# Mutating a minibinder against a bacterial O-methyltransferase

The target was ubiquinone biosynthesis O-methyltransferase from Chromobacterium violaceum.

Target sequence: MSNVDELEIDKFSQLAHKWWDKDSEFKPLHEINPLRLDFIDRHASIAGKKVLDVGCGGGILAESMALRGAQVTGIDLAKKSLKVAQLHSLESGVPIDYRCVAVEDLAAEMPGAFDAVTCMEMLEHVPDPESVVRACSTLVKPGGWVFFSTLNRNAKAYLLAVVGAEYVLNMLPRGTHEYARFLKPSELGRMARHAGLGLQTLSGMGYNPVTRIYSLNDDTAVNYLMATRRAD

Starting binder sequence: SAEREQVYREARGLIPQAYAKILAMIARGVPVAELRKSMRGKLKSLRAVFIGDEPDEVLERMLRDFEERAERRLREVEGQ

A model of the two together, with the target as the first chain:
Amino acid sequence: MSNVDELEIDKFSQLAHKWWDKDSEFKPLHEINPLRLDFIDRHASIAGKKVLDVGCGGGILAESMALRGAQVTGIDLAKKSLKVAQLHSLESGVPIDYRCVAVEDLAAEMPGAFDAVTCMEMLEHVPDPESVVRACSTLVKPGGWVFFSTLNRNAKAYLLAVVGAEYVLNMLPRGTHEYARFLKPSELGRMARHAGLGLQTLSGMGYNPVTRIYSLNDDTAVNYLMATRRAD
Amino acid sequence: SAEREQVYREARGLIPQAYAKILAMIARGVPVAELRKSMRGKLKSLRAVFIGDEPDEVLERMLRDFEERAERRLREVEGQ
């Protein structure tokens, strides 16, 4: 057995352990999660509902939605992230259906399957964000909810500097870092409208460096959460 | 156009929500300086999502009406 395989396993295991450690380099992901979860649940009332988490990563949002009683499916293209998510969901005892599949392919197979779709901190990393928005619209039932968010360049740069590029890039979808750019609220709003999604709520999300607290606010120029609803 | 109709429907939904949030802050006794900051932030957010590259007189009027109503209410609060 080669030392190359052992080094890969050790790096993945260390990243997996740190991903869910709320006191590790991944603390910011755990700190923003209650804000995202409350924003989603306030609009969609997810208990007992079928929810798709697009770009689910290591499963932080997906598990928190499942703990509120949602039937969660999580998809990502990053197989290592999905392994972390699957292992942690077994430990938590919360069943989640994790799949390694592109959202466009899932939309072709399962149109109208979900009561709500979440697509958080993902669109700025894909080459064709409008294709993803259309797929989310196809996957949600008529009258159902689709949620988006963006994360500013500074927060991503902090994660890369603290955790290390090799760990973060191995946990992100293929090609993500090559296409990173901020989507203006008007641009995403237009993509959503073209896909038959009507804007319901827009909220900013910020970090106060004095208090070290994340909160929802009125500044959408850097970070925002967007709630949309599919037309009937 | 159908797209403009949808944008107007979205604005008719979000603008009253923004105003209602300002009224709720007033009821909680939020200081006027913070009320003005919040009103300007909400207006900036509404403009950021609804005002694109092309002019739209209907949207500008809706946003102007929001600003005028909010300013009138804030002046009432200042007068105590």

Nothing was measured in a lab: every structure and every effect on binding came from a computational prediction.

1. The starting binder served as the first template, the design to be mutated and compared against until something better replaced it. E5A/M39R/E54D changed its first helix, its second helix and a loop, at positions with no stable contact to the target. This variant was predicted to bind far less avidly than the template and was dropped. It could not be placed reliably on the target, so contacts offered no explanation, and no single mutation could be blamed.

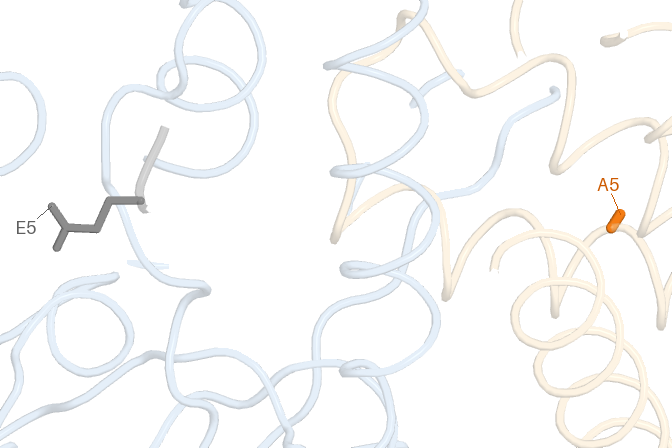
The E5A site with the template overlaid on the variant, old side chain in gray and new in orange; target residues, blue in these close-ups, are too distant to appear here. In every panel, a dashed line is a polar contact in that particular model; the discussion ignores those that don't recur across predictions.

2. V7D replaced a first-helix valine that rested against the target's R193. In the prediction it appeared highly detrimental to binding and was discarded. No dependable binding arrangement emerged. Aspartate might seem a natural partner for arginine, but arginine also has a hydrocarbon stem, and the small, nonpolar valine probably suited that surface better than a charged group did.

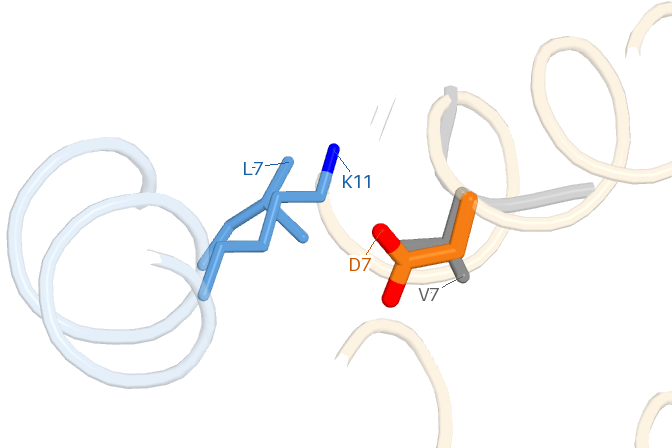
V7D with the template overlaid on the variant, shown with target residues L7 and K11.

3. L14N altered a first-helix leucine that lay against the target's L199 and Q200. For predicted binding it was detrimental, so leucine stayed. The asparagine only grazed those two residues. New contacts elsewhere, including salt bridges from binder D53 and E54 to target K184 and R190 respectively, did not make up the difference. A polar amide was probably a poor substitute for leucine beside the hydrophobic L199.

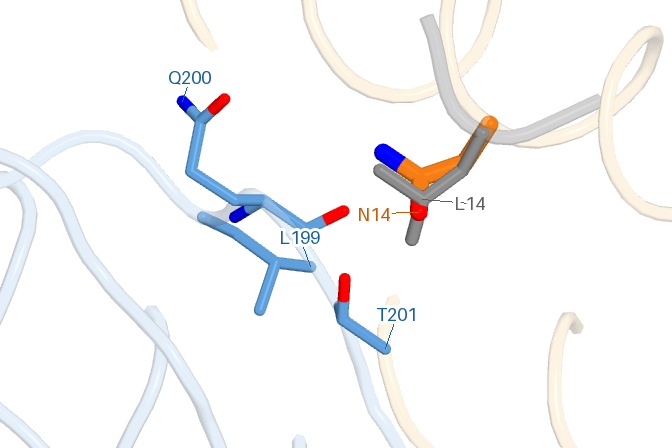
L14N beside target residues L199, Q200 and T201.

4. Q6N shortened a first-helix glutamine that leaned on target R193 and hydrogen-bonded to the backbone of target L197. Modeling suggested that the binder lost affinity, and the mutation was not kept. N6 lacked the hydrogen bond and hardly reached R193, while binder F50 lost its contact with target L199, although new salt bridges formed elsewhere. Both side chains end in an amide, so the likely issue was reach: asparagine is one carbon shorter.

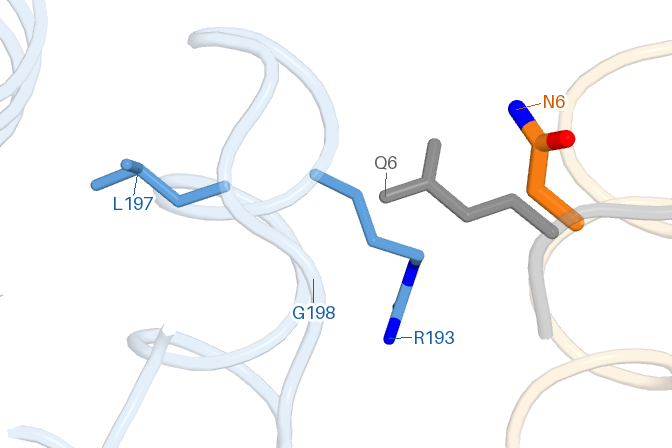
Q6N with target residues R193, L197 and G198.

5. Q17T/A48T/V49Y changed both helices. In the first, Q17 brushed target Q200 and T201. In the second, A48 lightly touched target P185, S186 and T220, and V49 nestled against target P185, L199 and L202. The computed effect on binding was negative, and the template stood. T17 made no lasting contact, T48 met P185, and Y49 kept valine's partners while adding target G189, M226 and a hydrogen bond to R193. However, binder Q6, L14 and S45 each lost a contact. The bulky tyrosine may have shifted the helices at its neighbors' expense, though it was never tested alone.

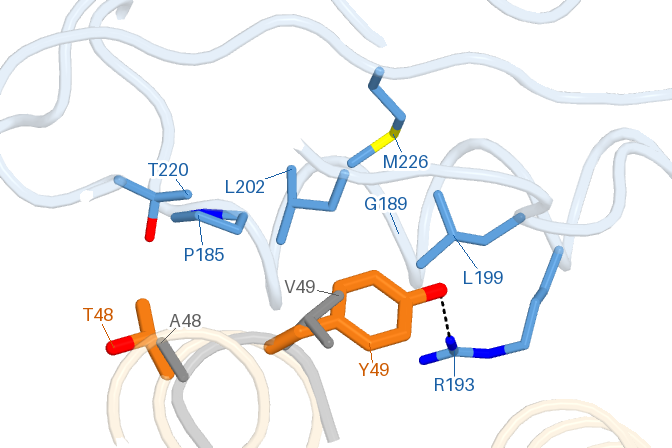
V49Y and A48T among target residues P185, G189, R193, L199, L202, T220 and M226.

6. P16A/K21Q/E54D changed two first-helix residues and one loop residue, none in steady contact with the target. The variant was predicted to bind far more avidly than the template, and it became the new template. The new residues made no steady contacts either, so direct interactions did not explain the gain. Proline disrupts helices and alanine favors them, which makes a better-formed first helix one plausible cause, but the three mutations were not separated.

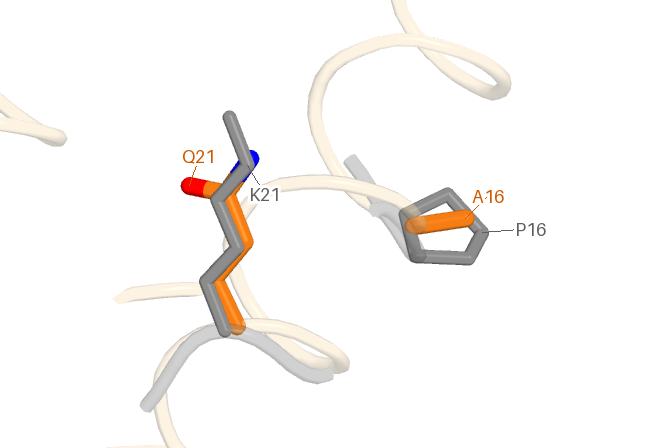
P16A and K21Q on the binder, with no target residue near enough to be drawn.

7. K42Y replaced a second-helix lysine that lay against target D218 and formed a salt bridge with it. The mutation appeared largely inconsequential for predicted binding and was not adopted. Tyrosine still touched D218, without the charge pairing. Binder L14 and S45 gained contacts with target T201 and T220 respectively, while binder Q6 lost its hydrogen bond to target L197. Either the salt bridge was worth little or these adjustments offset its loss.

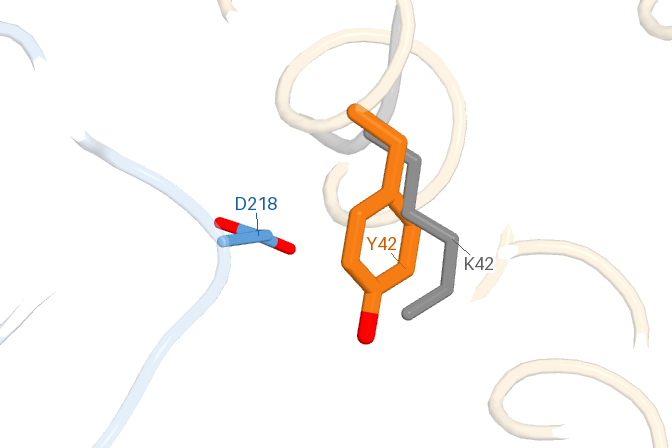
K42Y next to target residue D218.

8. E3Q/A48M/F50L altered first-helix E3, which hydrogen-bonded to target H194, and two second-helix residues: A48, which skimmed target P185, S186 and T220, and F50, which rested on target L199. For modeled binding the combination was about neutral, leaving the template unchanged. Q3 kept the hydrogen bond. M48 lay against target P185 and A221, and its backbone hydrogen-bonded to that of S186, while L50 had no stable contact. Gains and losses may have canceled, or each change may have mattered little.

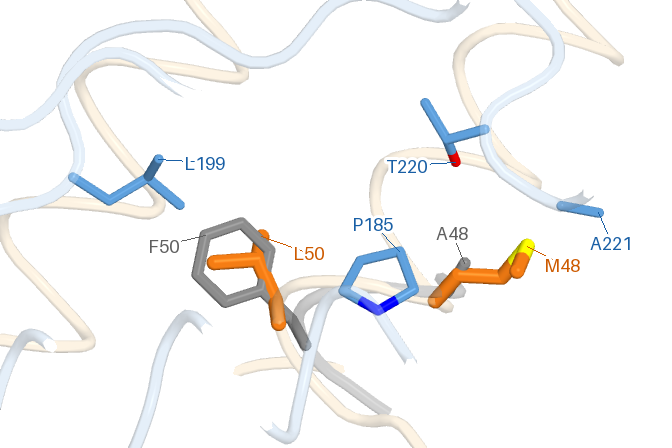
A48M and F50L with target residues P185, L199, T220 and A221.

9. K42N put a short, neutral amide in place of the lysine that paired with target D218. Modeling suggested that the binder gained a little affinity, and this variant became the template. N42 still touched D218. Binder L14 now reached target T201, and the binder's loop engaged target R190 through a hydrogen bond from the I51 backbone and a salt bridge from D53. As with tyrosine, the lysine's salt bridge seemed dispensable, and the smaller residue may have let the binder settle slightly better.

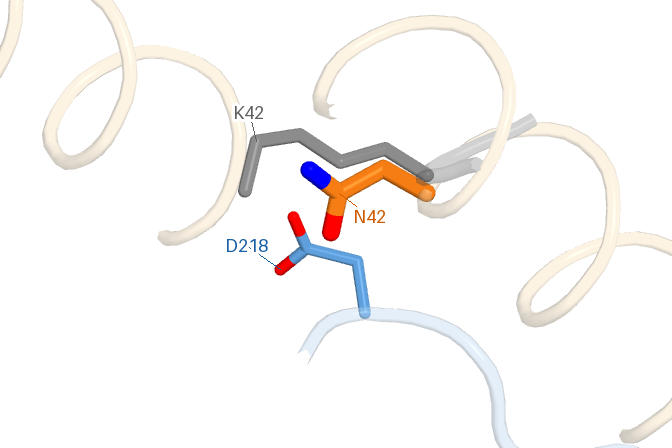
K42N next to target residue D218.

10. Q6L/V7A/Q17L changed three first-helix residues. Q6 and V7 both lay against target R193, with Q6 also bonded to the backbone of target L197, and Q17 by now hydrogen-bonded to target T201 and the Q200 backbone. The predicted effect on binding was strongly negative, and the variant was set aside. Its position on the target was too uncertain to read contacts from. Leucine cannot make glutamine's side-chain hydrogen bonds, and alanine offers less surface than valine, so any of the three could have contributed.

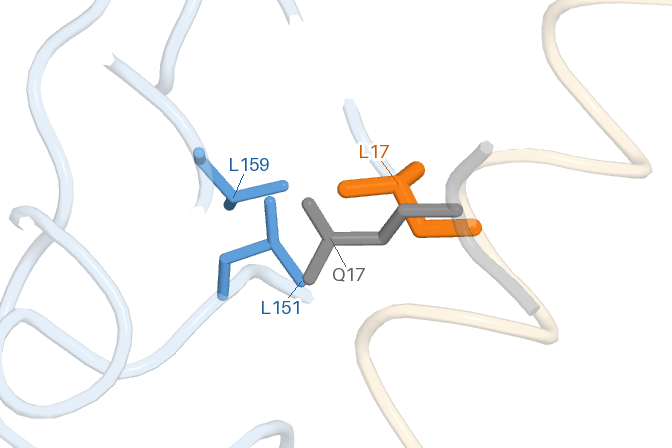
Q17L with the template overlaid on the variant, shown with target residues L151 and L159.

11. N42E placed an acid at the second-helix position that touched target D218. This binder was expected to bind far less avidly than the template, so asparagine remained. E42 still lay against D218, bringing two negative charges together. Despite some new contacts, binder Q6 and I51 lost their hydrogen bonds to target L197 and R190, and binder V49 left target P185. Since lysine, tyrosine and asparagine were all tolerated here, charge repulsion was a likelier cause than size.

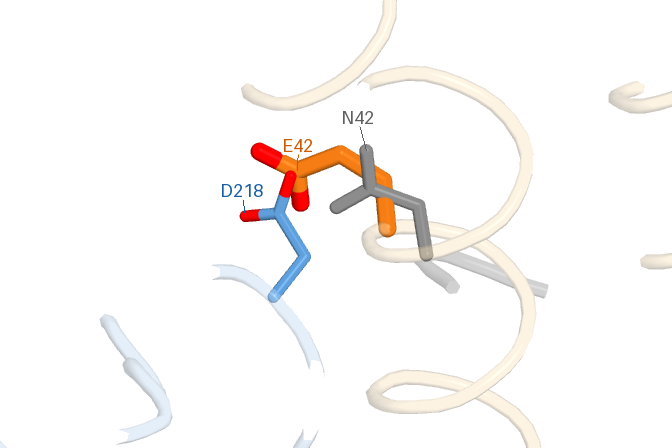
N42E next to target residue D218.

12. F50Q replaced the phenylalanine at the end of the second helix, which in this template only grazed target S186, R193 and L199. It appeared severely detrimental to predicted binding and was rejected. No trustworthy complex resulted, and such faint contacts hardly explained so large a loss. Leucine had been tolerated here in variant 8, alongside other mutations, so a hydrophobic residue may be needed to support the binder's own fold.

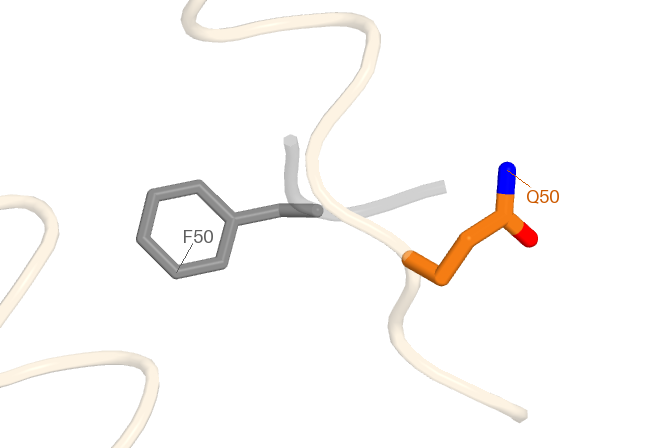
F50Q with the template overlaid on the variant and no target residue near enough to be drawn.

13. S45Y enlarged a second-helix serine that sat against target T220 and hydrogen-bonded to its side chain, as well as to the backbone at target D218 and T220. For computed binding the mutation was very detrimental, and serine was retained. The prediction found no convincing placement for the variant. Serine's short reach implies a close approach to this target loop, which probably left no room for an aromatic ring.

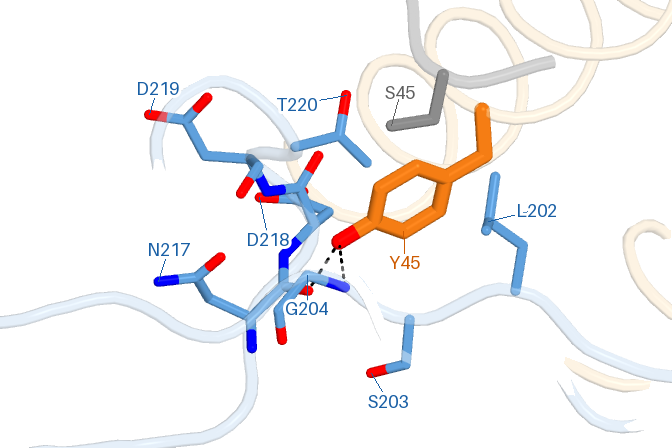
S45Y with the template overlaid on the variant, shown with target residues L202 to G204 and N217 to T220.

14. E3S/E10W/N42Y changed the binder's contacts with target H194 (from E3) and D218 (from N42), along with first-helix E10. That glutamate formed a salt bridge with target R193, lay against G198 and L199, and hydrogen-bonded to the L199 backbone. Modeling suggested a large loss of affinity, and the template was kept. The binding arrangement was left unresolved. Tyrosine at position 42 had been tolerated earlier, and tryptophan cannot reproduce glutamate's charged interactions, making E10W a reasonable but unproven suspect.

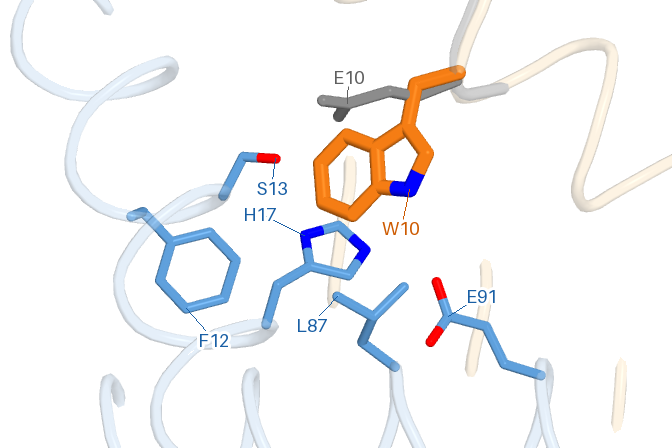
E10W with the template overlaid on the variant, shown with target residues F12, S13, H17, L87 and E91.

15. E3Y replaced the glutamate near the start of the first helix that hydrogen-bonded to target H194. The predicted effect on binding was slightly positive, and the variant became the template. Y3 gave up that bond but lay against both H194 and target R193, and hydrogen-bonded to the arginine. Its ring probably helped by providing a broad surface for these two flat-ended side chains.

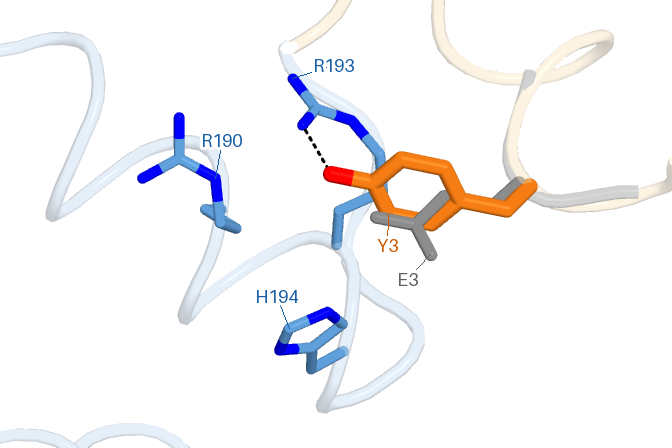
E3Y with target residues R190, R193 and H194.

16. Y3M/V49S/D53W removed the tyrosine lying on target R193 and H194, the second-helix valine touching target P185 and L202, and the loop aspartate that formed salt bridges with target R190 and R193. The variant was predicted to bind far less avidly than the template and was not carried forward. It had no well-defined position on the target. Aromatic contact, hydrophobic packing and charge pairing were all presumably weakened, in unknown proportions.

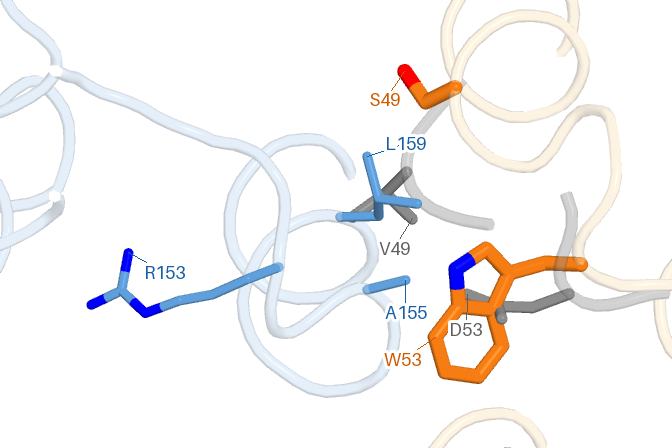
V49S and D53W with the template overlaid on the variant, shown with target residues R153, A155 and L159.

The best design overall was variant 15, which carried E3Y/P16A/K21Q/K42N/E54D relative to the start. It was predicted to bind far better than the starting binder, with a confidently modeled interface.

Final binder sequence: SAYREQVYREARGLIAQAYAQILAMIARGVPVAELRKSMRGNLKSLRAVFIGDDPDEVLERMLRDFEERAERRLREVEGQ

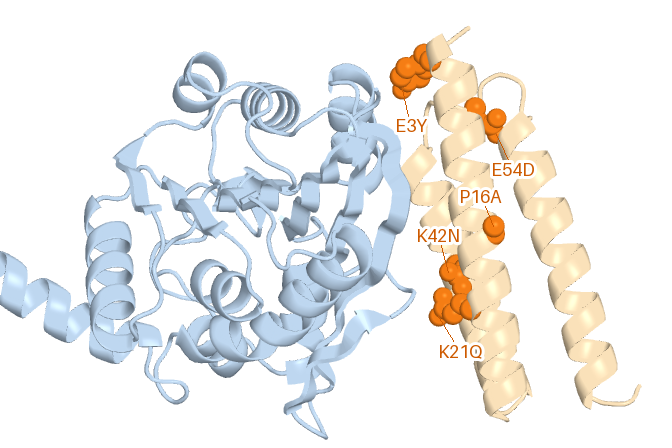
The whole final complex, with the target in pale blue, the binder in pale orange and the side chains that differ from the start as orange spheres.

Against this target, the predictions favored a first helix that surrounded target R193 and hydrogen-bonded to the neighboring strand. On the binder, that meant an aromatic Y3, a small nonpolar V7, an acidic E10, glutamines at 6 and 17 long enough to reach the target backbone, and a hydrophobic L14 against target L199. Single mutations supported the choices at 3, 6, 7 and 14, whereas 10 and 17 were changed only in combinations.

In the binder's second helix and loop, the predictions favored a non-acidic residue at 42 beside target D218, with asparagine slightly ahead, and a small, hydrogen-bonding S45 against target T220. The best design also kept a compact, hydrophobic V49 on target P185 and L202 and an acidic D53 facing target R190 and R193, though neither was tested alone. Residues with little or no target contact seemed to matter too: the predictions favored a hydrophobic side chain at 50 and the P16A/K21Q/E54D set. They disfavored acids at 7 or 42, a shorter amide at 6, polar replacements at 14 or 50, and bulk at 45.